Shaping a minibinder for a Thiaminase-2/PQQC domain protein

A methionine, flanked by charged side chains, offers a greasy foothold on a largely helical face of the target, a Thiaminase-2/PQQC domain-containing protein from Myxococcota. The binder is a 90-residue helical miniprotein. Every structure and every effect on binding described here comes from computation, not experiment.

Target sequence: MKRVLDHIEKKKQELSRSSFLSFIEDSTIEARERFAFVPCLAPFAMAFMDLNKYVIRDDVSEDPVQQMINIHSREEDEHWRMYVKDLRTLNMNTTMDLASVLRMLWGKHCRRTRMLAYELTRLVTRHPDPRIRFLIVEAVEGTADVAFDAFCKAAEDFEAQTGKKLHYFGKTHDMMEANHTITSDAVEEMMTRYELTEEQLAEALDAVDEVYTLFQGMFDELLEYALWTGNFHRDMSGMGKWAEISWPTATM

Starting binder: SEIKELLEELKEYLKQVKAVKHTFIFVKDMEDDELDSELAESLYEKVAVRLKFTKGLTENEKEIMRKALEVLEKLIELVEKREEEQRKRN

The two are predicted to dock like this:
Amino acid sequence: MKRVLDHIEKKKQELSRSSFLSFIEDSTIEARERFAFVPCLAPFAMAFMDLNKYVIRDDVSEDPVQQMINIHSREEDEHWRMYVKDLRTLNMNTTMDLASVLRMLWGKHCRRTRMLAYELTRLVTRHPDPRIRFLIVEAVEGTADVAFDAFCKAAEDFEAQTGKKLHYFGKTHDMMEANHTITSDAVEEMMTRYELTEEQLAEALDAVDEVYTLFQGMFDELLEYALWTGNFHRDMSGMGKWAEISWPTATM
Amino acid sequence: SEIKELLEELKEYLKQVKAVKHTFIFVKDMEDDELDSELAESLYEKVAVRLKFTKGLTENEKEIMRKALEVLEKLIELVEKREEEQRKRN
């Protein structure tokens, strides 16, 4: 257990240095523009409830580890409601017709983000052992920790500039992440009661690597979307060093 | 409105118990018109599983959580009635 948790911490540190999070944390960019990625996040932000409810959760299980996972999974059931609320606050609840929204979300610019929930579903179902599943959940929570820390900083700037409070991207969600209980007495008990076999250790480390590969892919796409000049609503002159990134379709 | 009063009562109970702080943080800035029956039932389940499975709860904490569940039962009923009235108008 401890070796995998230490590996998760290493992967978190690598993810925290991503170009996407550097963009989010760049206070020289207008706070509203640092949230230009938000529409692209919709497929994952909305699907995460289904991942928790229908893939990760197993309420008929008598396994104590799975019962801890079930309790934790319920803390994620309503987060999509905050995401929808923030779309309204960010004035991204557009008047685009449904077909245009679907073309955007099922288009090339959101593909990696859209596929993330499916890839995580495949990963979780491939690892039926609750101890490995627990470590996959911890890995995913680690990505949320680094992401929402960065989002919360940008949301503070947004609130200072507009007077408007964000919930999914702001302090509300960041405080909820800080109060998850799966990393409390339950994790400590798991570490003391269960030693992974060498096979289980290799399986868990590979699964953790896959989680972080998938999330880095989403972060890359969210940055590409935010900087995509085909998103006609942005003034690139305020982007500083980020405006110098060449995009093959930027002028078209 | 009665839903608004019960929601504020719920927030006050949840605030007092660390085991449901995650739920309190979610609802603390919620308005009564944001509450639907599906959400009210989900909040009930969140509190109920914590009451059942959290080790080391004091008797006072357990009593507060039971009161929160009673408020949530009333909220579910009232929100369902509000939703039924809206269907009749359509």
């Amino acid at each position: 257990m401890k070796r995998v948790l230490d590996h998760i911490e290493k992967k978190k540190q690598e993810l925290s240095r991503s170009s996407f999070l550097s963009f989010i944390e760049d206070s020289t960019i207008e706070a509203r523009e640092r949230f230009a990625f938000v529409p692209c996040l919709a497929p994952f932000a909305m699907a995460f409830m289904d991942l928790n409810k229908y893939v990760i959760r197993d309420d008929v299980s008598e396994d104590p580890v799975q019962q801890m996972i079930n309790i934790h999974s319920r803390e994620e059931d309503e987060h999509w409601r905050m995401y929808v609320k923030d779309l309204r606050t960010l004035n991204m609840n557009t008047t685009m017709d449904l077909a245009s929204v679907l073309r955007m979300l099922w288009g090339k610019h959101c593909r990696r983000t859209r596929m993330l929930a499916y890839e995580l579903t495949r990963l979780v179902t491939r690892h039926p052992d609750p101890r490995i599943r627990f470590l996959i959940v911890e890995a995913v929570e680690g990505t949320a920790d680094v992401a929402f820390d960065a989002f919360c900083k940008a949301a503070e700037d947004f609130e200072a500039q507009t007077g408007k409070k964000l919930h999914y991207f702001g302090k509300t969600h960041d405080m909820m992440e800080a109060n998850h209980t799966i990393t409390s007495d339950a994790v400590e008990e798991m570490m003391t009661r269960y030693e992974l076999t060498e096979e289980q250790l290799a399986e868990a480390l590979d699964a953790v690597d896959e989680v972080y590969t998938l999330f880095q892919g989403m972060f890359d796409e969210l940055l590409e979307y935010a900087l995509w000049t085909g998103n006609f609503h942005r003034d690139m002159s305020g982007m500083g060093k980020w405006a110098e990134i060449s995009w093959p379709t930027a002028t078209m | 409105s009665e839903i608004k009063e019960l929601l504020e009562e719920l927030k006050e109970y949840l605030k007092q118990v660390k085991a449901v702080k995650h739920t309190f943080i979610f609802v603390k800035d919620m308005e009564d018109d944001e509450l639907d029956s599906e959400l009210a039932e989900s909040l009930y389940e969140k509190v109920a599983v914590r009451l059942k499975f959290t080790k080391g709860l004091t008797e006072n904490e357990k009593e507060i959580m039971r009161k929160a569940l009673e408020v949530l039962e009333k909220l579910i009923e009232l929100v369902e009635k509000r939703e039924e009235e809206q269907r009749k108008r359509n």

At the outset, the binder's second helix lies against target Met175 and Met176, its third runs along Ile71, Arg74 and Glu78, and the acidic loop between them faces Arg81 and Lys85. Each mutant is compared with the parent sequence, the best design so far. Swaps are always in the binder.

Is predicted binding impaired by swapping leucine 39 to glutamate, lysine 46 to glutamate, arginine 50 to serine and lysine 55 to glutamine? Yes, severely. The mutant cannot be placed reliably on the target. In the parent, Leu39 rests against target Glu78 and Arg81, while Lys46 and Arg50 form salt bridges with Glu78 and Glu75. Losing those bridges and bringing acids near Glu78 probably turns attraction into repulsion.

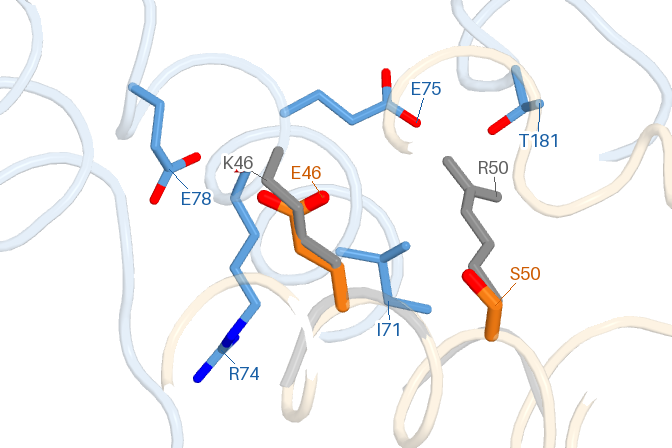
Lysine 46 to glutamate and arginine 50 to serine, overlaid on the parent's pose near target Arg74, Glu75 and Glu78, with old side chains gray, new ones orange and target residues blue. Each close-up shows one of several predicted models, with close polar atoms joined by dashes; a bond that most other predictions lack is treated as absent in the text.

With histidine 22 to asparagine, phenylalanine 26 to leucine, aspartate 29 to valine and lysine 81 to glutamate, is the mutant a stronger or weaker predicted binder? Stronger, and it becomes the parent. Where His22 only nestled against the target, Asn22 hydrogen-bonds to Glu75, Asn179 and the Met176 backbone, a plausible source of the gain. Leu26 keeps the contact with target Glu78 but leaves Met82 and Met176. Val29 trades a salt bridge to Lys165 for contact with His167, and binder position 81 stays off the interface. Elsewhere, binder Lys46 loses its bridge to Glu78.

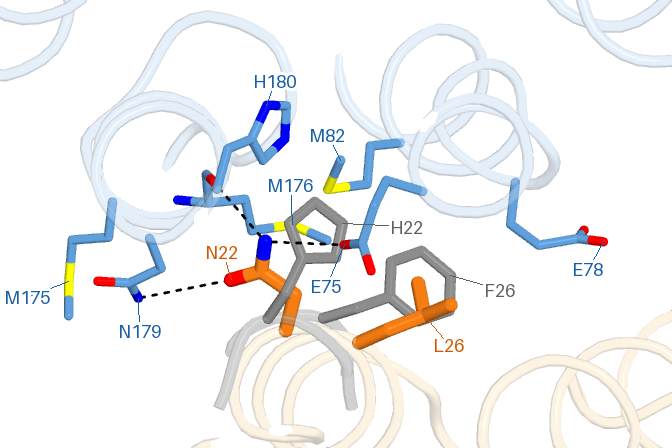
Histidine 22 to asparagine and phenylalanine 26 to leucine, beside target Glu75, Glu78, Met176 and Asn179.

What is the computed verdict on lysine 46 to glutamine? Favorable: binding strengthens, and the swap is kept. Gln46 preserves the hydrogen bond to the backbone of target Arg74 and also settles against that residue, while binder Leu26 gains contact with Met176. With its salt bridge already gone, lysine probably brought an unhelpful positive charge near the arginine, which a neutral amide avoids.

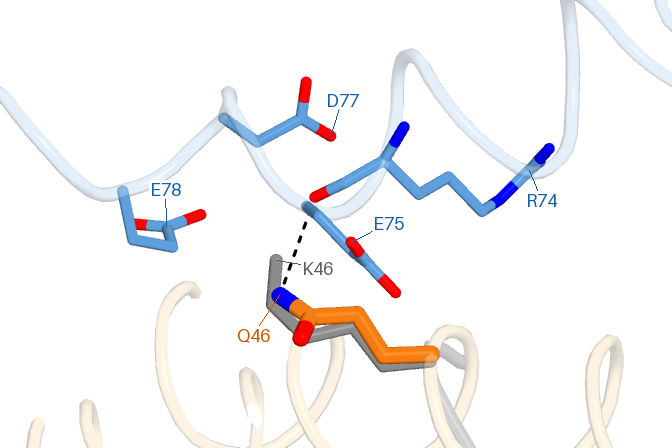
Lysine 46 to glutamine, with target Arg74, Glu75 and Glu78.

Does asparagine 60 to glutamate improve predicted binding? No, it is neither better nor worse, and the parent stays. Neither side chain at this position in the fourth helix makes lasting contact with the target.

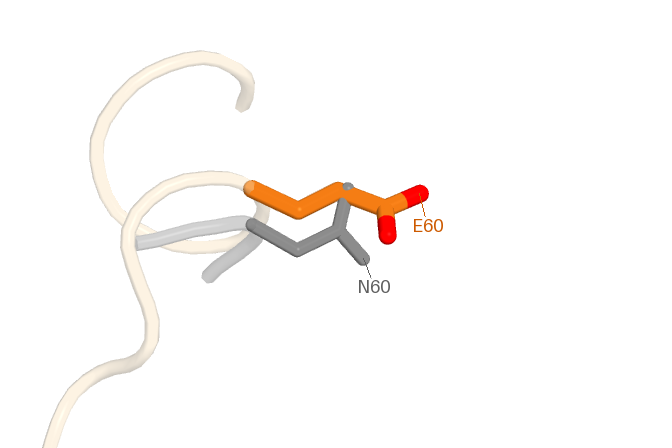
Asparagine 60 to glutamate, with no target residue close enough to draw.

Does aspartate 36 to phenylalanine weaken binding in the model? Yes, drastically. Asp36 reaches from the binder's loop to form a salt bridge with target Arg81, and without it no dependable binding pose emerges. A bulky, uncharged ring cannot replace that pairing, so this lone swap suggests that the aspartate is an anchor.

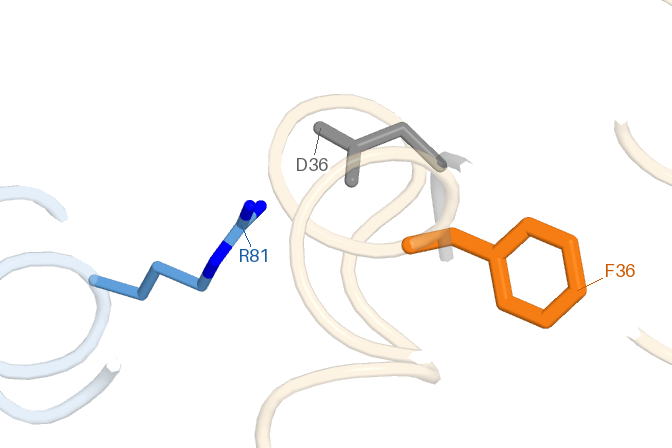
Aspartate 36 to phenylalanine, overlaid on the parent's pose beside target Arg81.

Is modelled binding impaired by leucine 26 to methionine? No, it is about the same, and leucine stays. Methionine keeps the contacts with target Glu78 and Met176 and extends to Arg81, which binder Met30 also meets. Either hydrophobic chain seems adequate, and the extra contact brings no clear benefit.

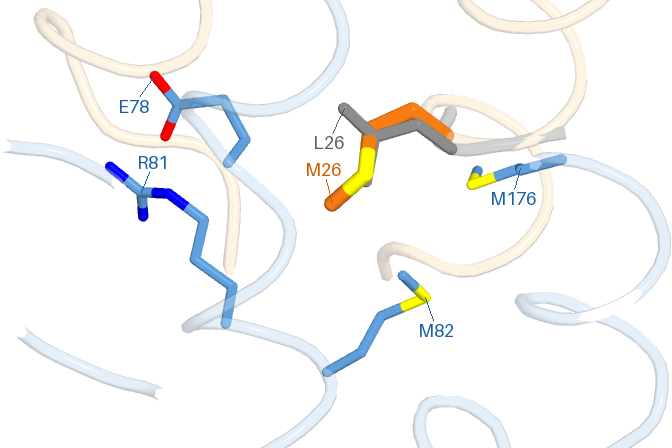
Leucine 26 to methionine, among target Glu78, Arg81, Met82 and Met176.

Is a mutant with lysine 18 to glutamate, valine 29 to isoleucine, glutamate 34 to glycine and glutamate 45 to isoleucine predicted to bind more strongly or more weakly? Far more weakly, with no trustworthy pose. In the parent, Val29 now fits against target Met82, His167 and Thr172, and Glu34 pairs with Lys85, while Lys18 and Glu45 make little or no contact. Glycine removes the salt bridge and may loosen the loop, and isoleucine may crowd position 29, but the effects cannot be separated.

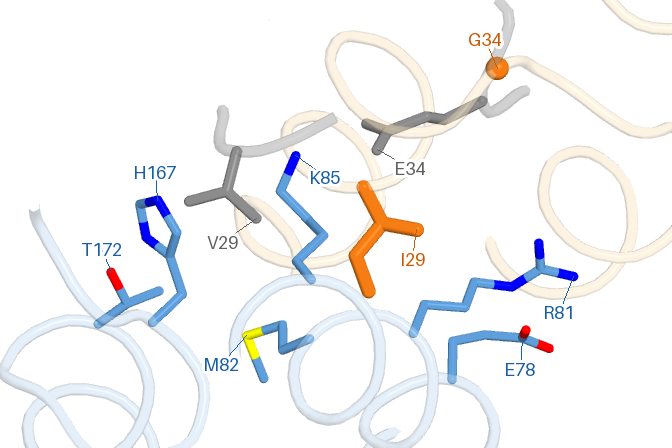
Valine 29 to isoleucine and glutamate 34 to glycine, overlaid on the parent's pose near target Met82, Lys85, His167 and Thr172.

What is the predicted verdict on isoleucine 25 to leucine, glutamate 31 to aspartate and valine 49 to alanine? Favorable: binding is stronger, and all three carry forward. Leu25 covers target Met175 and Met176 as isoleucine did. Asp31 gains a salt bridge to Lys85 that the glutamate lacked, while Ala49 largely withdraws from Ile71 and Arg74. Binder Gln46 picks up contact with Glu75, though Asn22 loses its bond to Glu75 and Leu26 leaves Met176. The new bridge is an appealing explanation, but it is never tested alone.

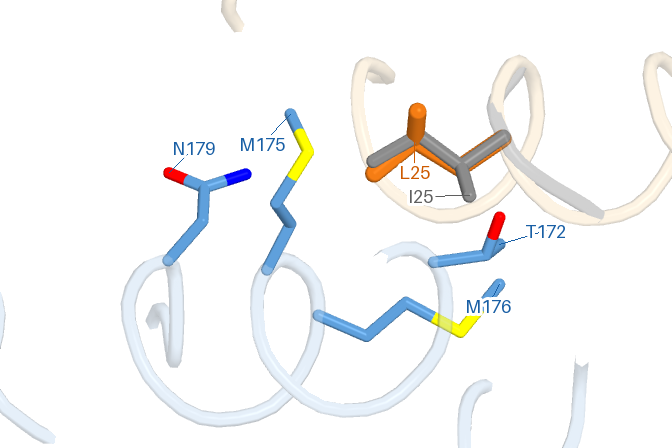
Isoleucine 25 to leucine, beside target Met175 and Met176.

Do lysine 21 to glutamine, leucine 39 to alanine and glutamine 46 to methionine improve computed binding? No, they bring a large regression. Position 21 only grazes the target either way. Ala39 is too short to keep leucine's hold on target Glu78 and Arg81. Met46 still lies against Arg74 and Glu75 but cannot donate the hydrogen bond to the Arg74 backbone. Either loss could matter.

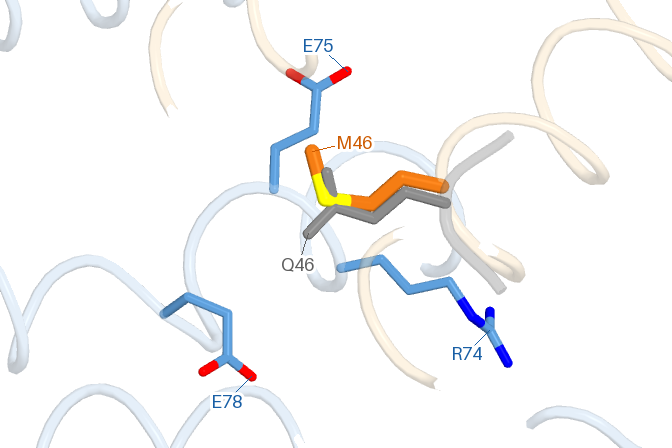
Glutamine 46 to methionine, with target Arg74, Glu75 and Glu78.

Do asparagine 22 to tyrosine, leucine 25 to phenylalanine and glutamate 45 to methionine weaken predicted binding? Yes, they do. Tyr22 spreads over more of the target and hydrogen-bonds to the backbones of Asn179 and His180, but gives up asparagine's bonds to the Met176 backbone and the Asn179 side chain. Phe25 meets the same methionines as leucine, and position 45 remains marginal. The rings may fit less comfortably, though the contacts do not settle it.

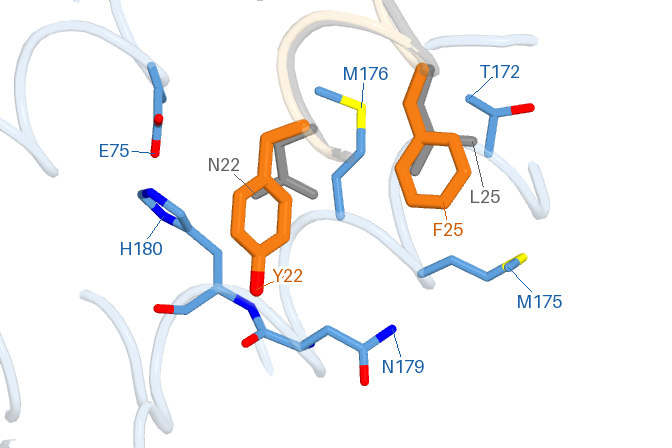
Asparagine 22 to tyrosine and leucine 25 to phenylalanine, near target Met175, Met176, Asn179 and His180.

Is modelled binding impaired by leucine 26 to phenylalanine, valine 29 to aspartate, glutamine 46 to lysine and arginine 50 to lysine? Yes, greatly. Phe26 touches more of the target, and Lys50 keeps arginine's contacts with Ile71 and Glu75. However, Asp29 abandons valine's snug place by target Met82, His167 and Thr172, Lys46 lacks the hydrogen bond to Arg74, and binder Asp31 loses its bridge to Lys85. These losses plausibly outweigh the ring's wider reach.

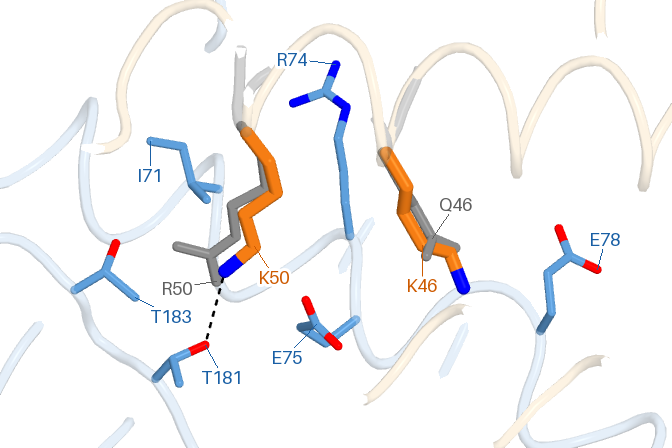
Arginine 50 to lysine and glutamine 46 to lysine, along target Ile71, Arg74, Glu75 and Glu78.

With leucine 26 to methionine, aspartate 36 to serine, glutamine 46 to aspartate and alanine 49 to serine, is the mutant a stronger or weaker predicted binder? Much weaker. Met26 broadens its contacts, but that swap made little difference alone in an earlier parent, and Ser49 is as peripheral as alanine. Suspicion falls on Ser36, which loses the salt bridge to target Arg81, and Asp46, which cannot donate the hydrogen bond to the Arg74 backbone.

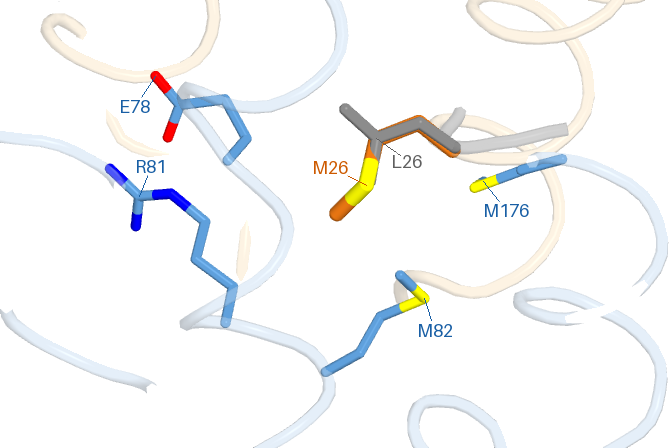
Leucine 26 to methionine, facing target Glu78, Arg81, Met82 and Met176.

What is the computed verdict on asparagine 22 to glutamate, valine 29 to isoleucine, aspartate 36 to proline and alanine 49 to glutamate? Unfavorable: far weaker binding. Glu22 exchanges asparagine's hydrogen bonds for one to target His180 and puts a negative charge beside Glu75. Ile29 loses contact with Thr172, Pro36 cannot pair with Arg81, and binder Asp31 parts from Lys85. A new salt bridge from Glu49 to target Arg74 apparently cannot compensate.

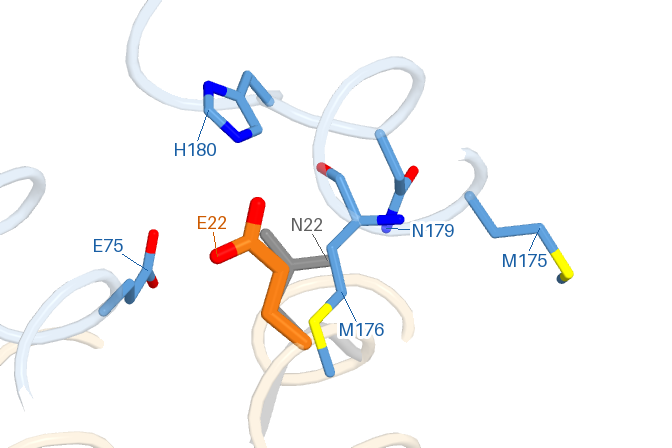
Asparagine 22 to glutamate, near target Glu75, Met176, Asn179 and His180.

Do leucine 25 to tryptophan, glutamate 34 to arginine and aspartate 36 to asparagine improve predicted binding? No, they cause a steep regression. Trp25 reaches only the methionines that leucine already covers. Arg34 replaces a salt bridge to target Lys85 with a like charge near Arg88, and Asn36, similar to aspartate in shape but neutral, scarcely meets Arg81. Binder Asp31 also loses Lys85, and Asn22 its bond to Asn179. Stripping negative charge from the loop is the likeliest cause.

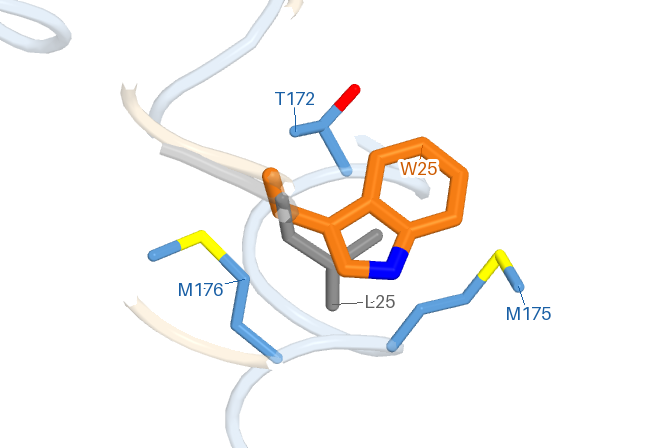
Leucine 25 to tryptophan, against target Thr172, Met175 and Met176.

The best design overall is the parent formed by the swaps at positions 25, 31 and 49, which also carries Asn22, Leu26, Val29, Gln46 and Glu81. It is predicted to bind far better than the starting design, with a confidently modelled interface.

Final binder: SEIKELLEELKEYLKQVKAVKNTFLLVKVMDDDELDSELAESLYEQVAARLKFTKGLTENEKEIMRKALEVLEKLIELVEEREEEQRKRN

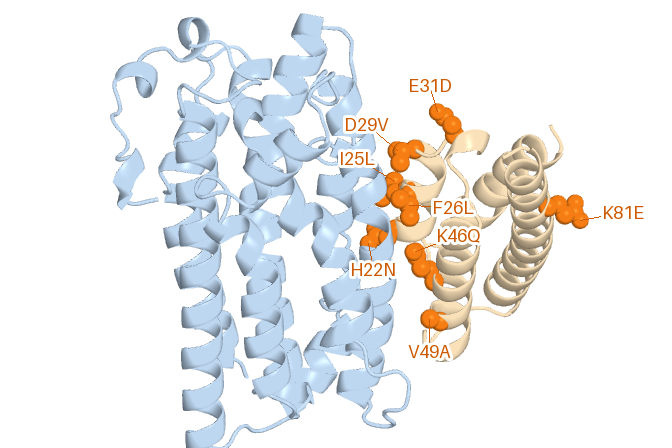
The final complex, with the target pale blue, the binder pale orange and side chains that differ from the start as orange spheres.

For this target, the predictions favor an acidic binder loop, with Asp36 paired to target Arg81 and both Asp31 and Glu34 to Lys85. They favor neutral amides as hydrogen-bond donors: Asn22 for target Met176 and Asn179, and Gln46 for the Arg74 backbone. Moderate hydrophobic side chains suit position 25 over target Met175 and Met176, position 26 by Glu78, position 29 by Met82 and His167, and position 39 by Glu78 and Arg81. Binder Arg50 supplies a positive partner for Glu75 and, with Phe53, covers Ile71.

The predictions disfavor removing the loop's negative charges, placing acids near target Glu75 or Glu78, shrinking Leu39, and putting large rings at positions 22 and 25. Only Asp36 and Gln46 have their importance supported by single swaps, so the other preferences are less certain.